# An antibody Fv against a LytR/AlgR family response regulator

The surface covered by this antibody Fv is made mostly of β-strands, with exposed hydrophobic side chains lying among charged and polar ones. It belongs to a LytR/AlgR family response regulator transcription factor from Shouchella, and the sequence may represent a single domain of that protein.

Target: MKIHVSKNRLFVIKRNQMVVISLNELLYIERIGSRSLIQTCTRMVEVNLSLKQISETLPNNFVRSHKSFIINKERIIEINTLNTNTVECVFEGDKSALLTKNNVDILFS

Starting Fv: VH: EVQLVESGGGLVQPGGSLRLSCAASGFTISDYSMHWVRQAPGKGLEWVASINLSKGSTYYADSVKGRFTISADTSKNTAYLQMNSLRAEDTAVYYCARLYILDDKKSDESYWGQGTLVTVSS VL: DIQMTQSPSSLSASVGDRVTITCRASQSIVNYLAWYQQKPGKAPKLLIYSTGLLASGVPSRFSGSRSGTDFTLTISSLQPEDFATYYCQQTLDYPLTFGEGTKVEIK

The predicted pose of the binder on its target:
């Protein structure tokens, strides 16, 4: 499985298909086990690449917010305290990702 | 194939002690958090203790804090639960598990042992 | 601490019925909720994690959803092998907490 970014689109190249994702619609990416789940407004696309590998292909509005998340900071709707170390980044459709409190300043850069 | 095998359960009098073991195969326990979850006869699931070896952190339910100690021996790929000052309400099947939780490296599965019965009775 | 309130405690249903089980968290847990199935004499089995993601090998008749702090497990068409007790678990923070369980019995 291979990914490629060109002209504001993420291409996910699988054995029998190529999935095309607009970077504007990409909300966040969550790492679960050996898989990374790319969450958009309407879809979830699984890839078997690390968050580090994916992050290297993405523009600067995509930030590593937590050990398990990359977020599109341009799509955040609200931010809520969740516990001592973690805040919730809320996206449209009641979708949420996490941000480590020590990293909150990354949202303002 | 991931496998967890508990041992060390049995009959013990109130105030007594037991040590449970959880032998893991198919993965390296130092890469994950390990958990003990118990179930009293006819009752629901109750979390007991957890160890996160990469952080060096341990966590205990209030009901066992000060009496139980979770530990691990990475050379044997085995987690342990030392249970002291046992009470009748500690009677349960004790499961060792690797769970999907946020505090740990995320896993696409959970794994449970078969359970070992601890009976605390006069 | 995060309390999980599960309902109903038991239900009776026929094969083919739609079954709905609910769990309410005492505070926000976002989508960090798992559902387990447990058959008598067996360890629990993970069905659903992250509110609605199916664990490997779990049939598509199982689904999960959230509305705020209310979480729902749905079995769209109950099968004979689905008689079991079901537990929710919040997966966000320690102490880890489970719902009280829902026993699903054949009518």
């Amino acid at each position: 499985m291979k990914i490629h970014v060109s002209k504001n689109r993420l291409f996910v190249i699988k054995r029998n298909q190529m999935v095309v994702i607009s970077l504007n619609e990409l909300l966040y990416i969550e790492r679960i086990g050996s898989r990374s789940l790319i969450q958009t407004c309407t879809r979830m696309v699984e890839v078997n690449l690390s968050l580090k590998q994916i992050s290297e292909t993405l523009p600067n509005n995509f930030v590593r917010s937590h050990k398990s998340f990359i977020i599109n900071k341009e799509r955040i709707i609200e931010i809520n305290t969740l516990n001592t170390n973690t805040v919730e980044c809320v996206f449209e459709g009641d979708k949420s990702a996490l941000l480590t409190k020590n990293n909150v300043d990354i949202l303002f850069s | 194939e991931v496998q967890l095998v508990e041992s060390g359960g049995g009959l013990v009098q109130p105030g007594g002690s037991l040590r449970l073991s959880c032998a893991a195969s198919g993965f390296t326990i130092s890469d994950y958090s390990m958990h003990w979850v118990r179930q009293a006869p006819g009752k629901g699931l109750e979390w007991v203790a957890s160890i996160n070896l990469s952080k060096g952190s341990t966590y205990y339910a209030d009901s066992v804090k000060g009496r139980f100690t979770i530990s691990a021996d990475t050379s044997k790929n085995t987690a342990y639960l030392q249970m002291n000052s046992l009470r009748a309400e500690d009677t349960a099947v004790y499961y060792c598990a690797r769970l999907y939780i946020l505090d740990d490296k995320k896993s696409d599965e959970s794994y449970w042992g078969q359970g070992t019965l601890v009976t605390v009775s006069s | 601490d995060i309390q999980m309130t599960q309902s109903p405690s038991s239900l009776s249903a026929s094969v083919g019925d739609r079954v709905t089980i609910t769990c309410r968290a005492s505070q926000s847990i976002v989508n960090y909720l798992a559902w387990y199935q447990q058959k008598p004499g067996k360890a629990p089995k993970l069905l659903i994690y992250s509110t609605g993601l199916l664990a490997s090998g779990v049939p598509s008749r199982f689904s999960g959803s959230r509305s705020g702090t209310d979480f729902t497990l749905t079995i769209s068409s109950l099968q004979p092998e689905d008689f079991a007790t079901y537990y929710c678990q919040q997966t966000l923070d320690y102490p880890l907490t489970f719902g009280e369980g829902t026993k699903v019995e054949i009518k």

All structures and binding outcomes here are computed predictions, not experimental measurements. Binder residues carry the label VH or VL and are numbered sequentially along each chain; residues without a chain label belong to the target.

In the starting model, VL V30 rests against L82, E88 and S96. Nearby, VL L92 also meets L82, while VL Y32 and VH L102 share L98. A second hydrophobic area centres on I32, which is covered by VH Y100 and VL Y49, and VL L53 lies against M44. Hydrogen bonds join VL Y49 to R35, VL R66 to the backbone of D94, and VL D93 to N83.

Each variant is made from the best design so far, called the reference, and compared with it. The starting Fv is the first reference.

## The loops around L82 and L98

The likely effect of VL V30->R is that predicted binding gets weaker. Valine in this CDR-L1 position sits against L82, E88 and S96, whereas the arginine variant cannot be placed reliably on the target. Arginine could in principle pair with E88, but its long, charged side chain may be a poor match for a partly hydrophobic site. The reference is unchanged.

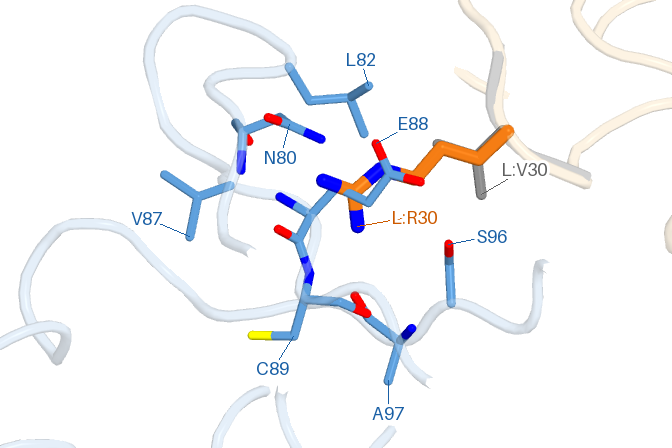
VL V30->R overlaid on the reference pose near L82, E88 and S96, with the old side chain gray, the new one orange and target residues blue. Only one of the repeated predictions is pictured each time, with dashes for its possible hydrogen bonds; the text counts only contacts that most of the models share.

The variant combining VH L102->W, VH D104->Y, VL V30->N and VL D93->N, modelled with the target, is seemingly a much weaker binder. In the reference, VH L102 covers L98, VL V30 lies by L82 and VL D93 bonds to N83, while VH D104 has no settled partner. Added bulk at L98 or added polarity at L82 could each be harmful, but the variant's pose is uncertain and the changes cannot be separated. None is kept.

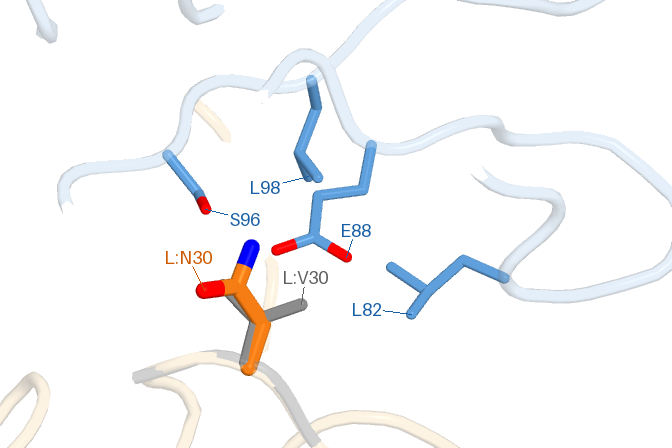
VL V30->N overlaid on the reference pose, with L82, E88, S96 and L98.

Following VH D103->W and VL Y32->M, the complex is predicted to be far less stable. VH D103 has no lasting contact to lose, but the ring of VL Y32 lies against L98. A flexible methionine may replace that flat surface poorly, or tryptophan may disturb CDR-H3. Without a dependable pose both explanations remain open, and the reference stands.

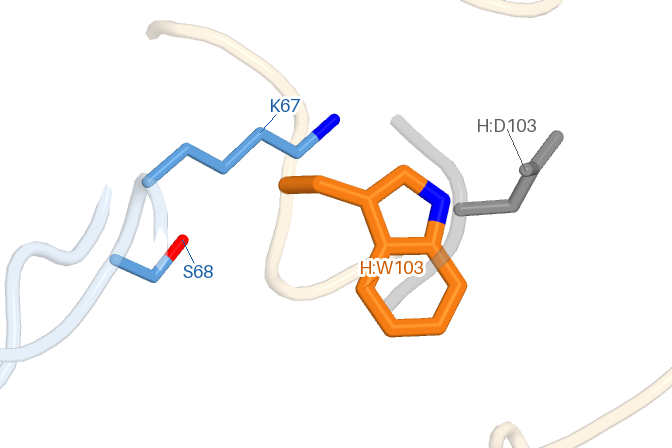
VH D103->W overlaid on the reference pose, with K67 and S68.

## The strand from E30 to G33 and its neighbours

Pairing VH D104->N with VL S50->A appears to have essentially no effect on predicted binding. Neither aspartate nor asparagine at VH 104 engages the target steadily. At VL 50, serine grazes E30 and alanine grazes I32, so little seems to be at stake at either position in this design. The changes are not carried forward.

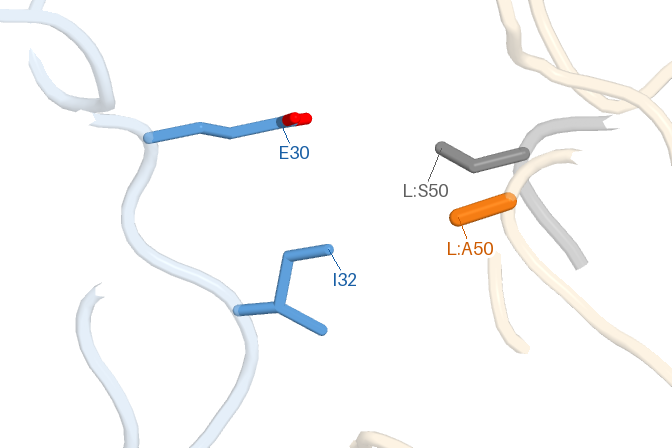
VL S50->A beside E30 and I32.

The likely effect of VH T28->S, VH Y100->V, VH K105->Y and VL V30->M together is stronger predicted binding. VL M30 keeps valine's contact with E88 and S96 and extends to A97 and L98, though it leaves L82 in this model. VH Y105 leans against K67 and forms a backbone-to-backbone hydrogen bond with G33, where lysine had no steady partner. VH 28 stays out of the interface.

There are costs: VH V100 does not reach I32 as tyrosine did, and the bond from VL D93 to N83 disappears. The new contacts plausibly outweigh these losses, although no single change can be credited. This variant becomes the reference.

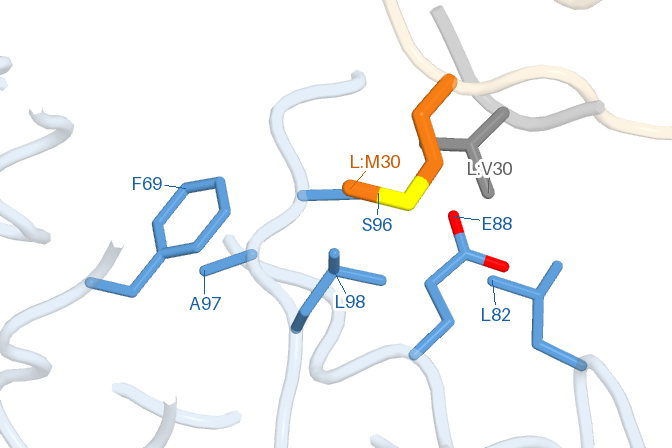
VL V30->M among L82, E88, S96, A97 and L98.

The VL N31->H variant, modelled in complex with the target, is seemingly a much stronger binder. Asparagine only brushes Y28, whereas histidine lies against E30 and hydrogen-bonds to it. An imidazole offers both a flat face and a donor suited to a carboxylate, which probably explains the gain despite the loss of a bond from the VL G68 backbone to D94. Here the benefit belongs to one change, and VL H31 joins the reference.

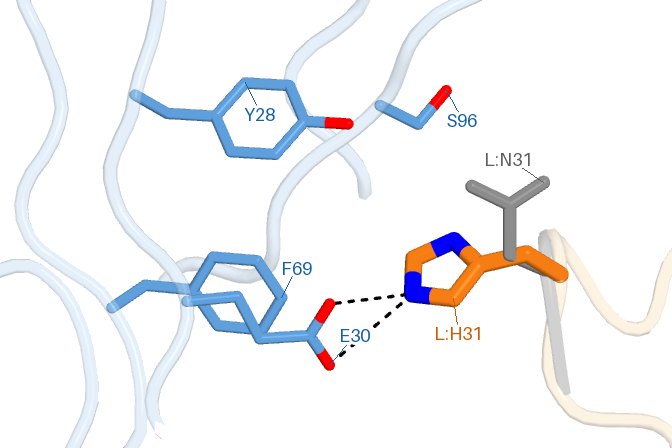
VL N31->H with Y28, E30, F69 and S96.

Following VH K106->T and VL M30->F, the modelled complex is far less stable. In the reference, VH K106 merely skims G33, while VL M30 fits along E88, S96, A97 and L98. The variant finds no reliable position on the target. A rigid ring may be unable to follow the surface as methionine does, but threonine could also be responsible. Both changes are discarded.

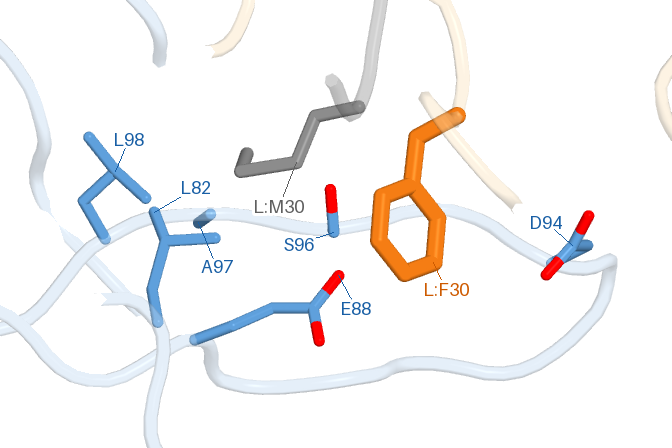
VL M30->F with L82, E88, S96, A97 and L98.

Combining VH V100->P with VH K106->L appears to improve predicted binding greatly. In place of lysine's glancing contact, VH L106 settles against I32 and bonds to G33 backbone to backbone. Leucine is a natural partner for an exposed isoleucine. Proline, like the valine before it, has no steady contact with the target, so any contribution probably comes through the shape of CDR-H3.

Contacts shift along that loop. VH Y105 gives up K67 and its backbone bond to G33 and instead hydrogen-bonds to R31. VH D104 now lies against K67 in a salt bridge, and VH D108 leaves G33. The two changes cannot be credited separately, and both enter the reference.

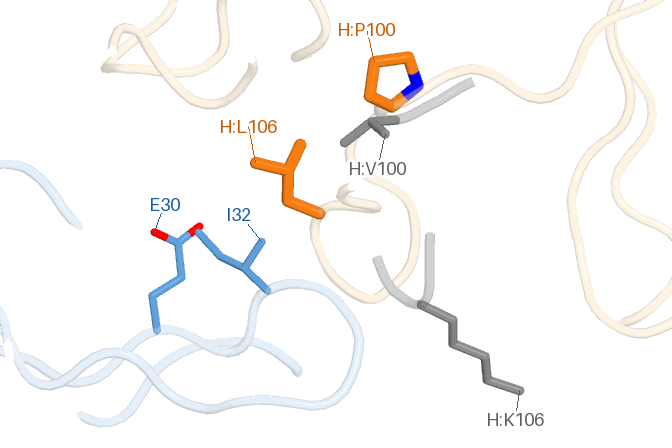
VH K106->L and VH V100->P near E30 and I32, with the earlier binder overlaid on the new pose.

## R31 and the patch from L82 to L98

The likely effect of VH Y105->S is that predicted binding gets much weaker. Tyrosine covers R31 and G33 and hydrogen-bonds to R31, while serine makes only faint contact with S68. Also lost are the VH D104 salt bridge to K67, the contact of VL Y32 with E30, and the VL G68 bond to D94, which the reference has regained. A hydroxyl without the ring's reach and area seems insufficient, and tyrosine stays.

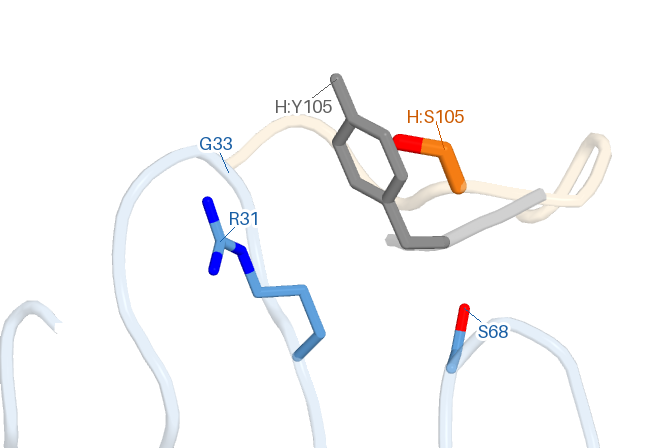
VH Y105->S with R31, G33 and S68.

The VL M30->S variant, modelled with the target, is seemingly a far weaker binder. Methionine in the current reference spans L82, E88, S96, A97 and L98. Serine keeps L82 and forms hydrogen bonds to E88 and S96, but leaves A97 and L98. Elsewhere, VH Y105 loses its bond to R31, VL G68 its bond to D94, and VL Y32 its packing against E30. Surface hydrogen bonds compete with water, and these apparently do not repay the lost contacts. Methionine is retained.

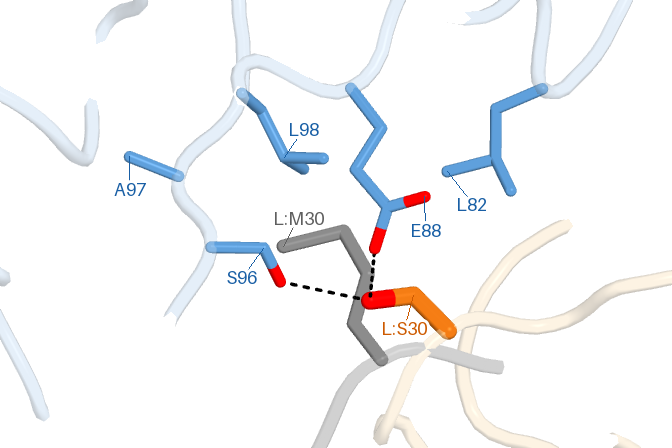
VL M30->S among L82, E88, S96, A97 and L98.

Following VL M30->I and VL D93->S, the complex is predicted to be about equally stable. Isoleucine holds L82, E88 and S96 without reaching A97 or L98. Serine drops the bond to N83 that VL D93 makes again in this reference. The contact of VH L102 with L98 also goes, as do the bonds from VH Y105 to R31 and VL S28 to E88, and VH K55 approaches the like-charged K67.

These losses do not explain the level outcome. It does suggest that isoleucine is an acceptable hydrophobic substitute and that the N83 bond is dispensable. The reference is unchanged.

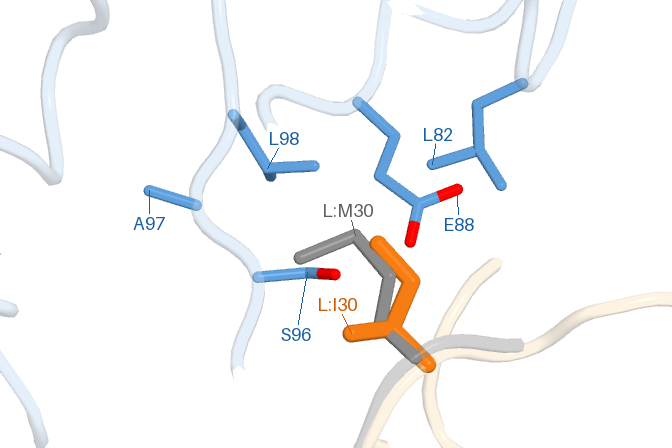
VL M30->I with L82, E88, S96, A97 and L98.

## CDR-H3 over R31, I32 and G33

VH L106->Y appears to impair predicted binding. Tyrosine preserves both the contact with I32 and the backbone bond to G33. Around it, the VH D104 backbone gains a bond to S68 and VH D108 meets I32, while VL Y32 leaves L98. The larger ring may shift the Fv unfavourably, but its own contacts do not account for the decline. Leucine stays.

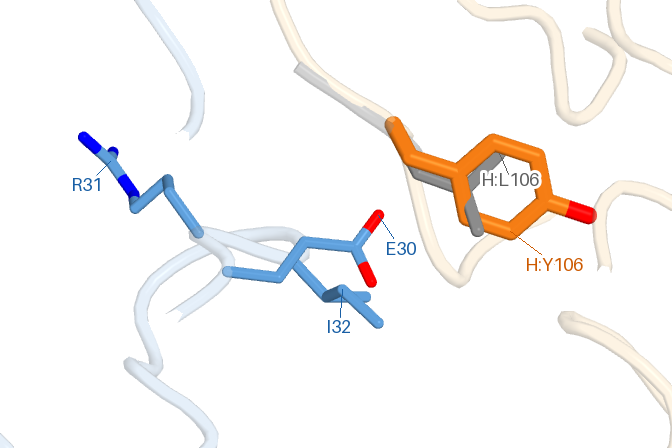
VH L106->Y beside E30, R31 and I32.

The likely effect of VH L106->D is much weaker predicted binding. Aspartate loses I32 and the backbone bond, keeping only a slight touch on G33. VH D104 parts from K67, VH Y105 loses its bond to R31, and VH K55 comes close to the positive charge of K67. A carboxylate is costly to bury against isoleucine, which probably loosens this part of the loop. The change is not kept.

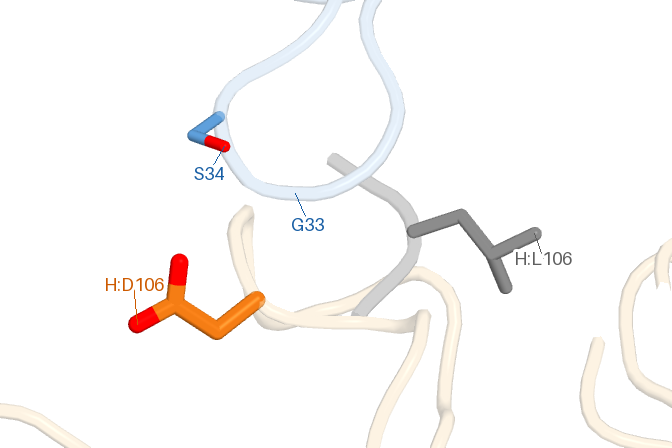
VH L106->D near G33 and S34, with the earlier binder overlaid on the new pose.

The variant with VH Y105->K and VL M30->I, modelled in the complex, is seemingly a weaker binder. Lysine makes no lasting contact where tyrosine engages R31 and G33. Isoleucine again falls short of A97 and L98, and the VL S28 bond to E88 is lost. Since isoleucine was tolerated in another pairing, suspicion falls mainly on lysine, a poor electrostatic partner for R31, though this variant does not isolate it. The reference stands.

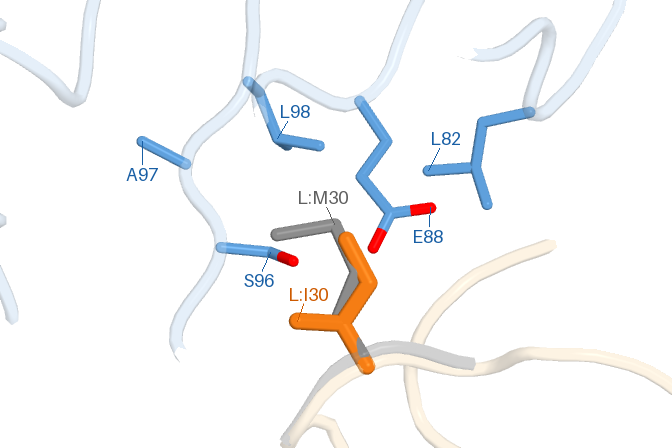
VL M30->I against L82, E88, S96, A97 and L98.

Following VH Y105->E, the computed complex is less stable. Although glutamate complements R31 in charge, it only brushes that residue and S68, giving up tyrosine's hydrogen bond and broad contact. The VH D104 backbone gains a bond to S68, while VL Y32 no longer lies against E30. The site seems to reward an aromatic surface more than an opposite charge, and tyrosine is retained.

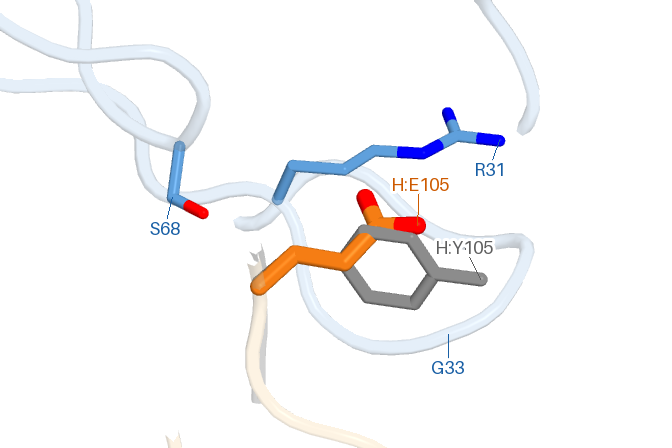
VH Y105->E with R31, G33 and S68.

## CDR-L1 and CDR-L3 at L82 and N83

Together, VL Q27->I, VL M30->D, VL L92->I and VL D93->K appear to impair predicted binding severely. In the reference, VL Q27 grazes L82, VL L92 rests on it, VL D93 bonds to N83, and VL M30 stretches from L82 to L98. The variant has no trustworthy pose. Aspartate at VL 30 would put a negative charge beside E88 and remove hydrophobic cover, a plausible cause, but the other changes may contribute. None is adopted.

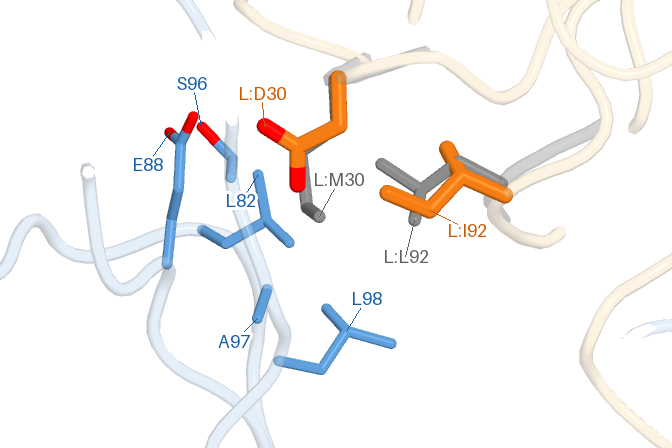
VL M30->D and VL L92->I overlaid on the reference pose, with L82, E88, S96, A97 and L98.

## The interface as a whole

The best design overall carries VH T28->S, VH Y100->P, VH K105->Y, VH K106->L, VL V30->M and VL N31->H. It is predicted to bind far more strongly than the starting Fv, and its interface is modelled with confidence.

Final Fv: VH: EVQLVESGGGLVQPGGSLRLSCAASGFSISDYSMHWVRQAPGKGLEWVASINLSKGSTYYADSVKGRFTISADTSKNTAYLQMNSLRAEDTAVYYCARLPILDDYLSDESYWGQGTLVTVSS VL: DIQMTQSPSSLSASVGDRVTITCRASQSIMHYLAWYQQKPGKAPKLLIYSTGLLASGVPSRFSGSRSGTDFTLTISSLQPEDFATYYCQQTLDYPLTFGEGTKVEIK

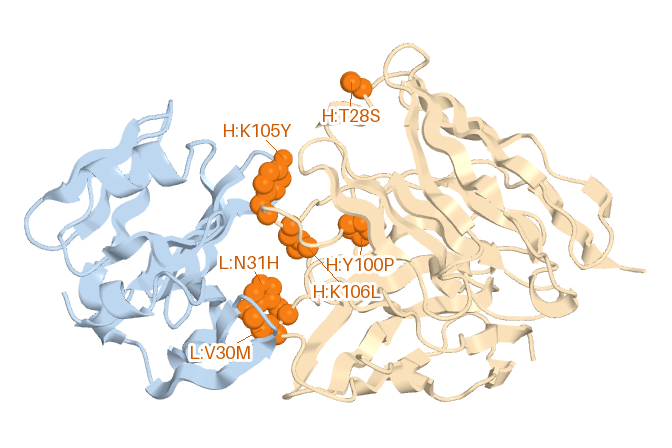
The final complex, with the target pale blue, the binder pale orange and the side chains that differ from the start as orange spheres.

The predictions favour a binder that holds two areas of this target. At R31, I32 and G33, they favour tyrosine at VH 105 and a medium-sized aliphatic side chain, leucine, at VH 106, whose backbone bonds to G33. Flanking acids, VH D104 and VH D108, form salt bridges with K67 and R35. Proline at VH 100 accompanies this arrangement, though its separate value is untested.

Across L82, E88, S96, A97 and L98, they favour a non-aromatic hydrophobic residue at VL 30: methionine covers the most, and isoleucine seems tolerable. VL L92, VL Y32 and VH L102 add cover on the target's leucines. Between the two areas, histidine at VL 31 supplies a hydrogen bond to E30 and gives the clearest predicted gain from a single change.

The choices to avoid are small polar or charged residues at VL 30 and VH 105, and aspartate or the bulkier tyrosine at VH 106. Phenylalanine at VL 30 and replacements for VL Y32 or VH L102 are suspect, although they fare badly only in combinations that leave the cause uncertain. At VL 30 and VH 105, the predictions favour close-fitting surface over a charge that merely complements a nearby target residue.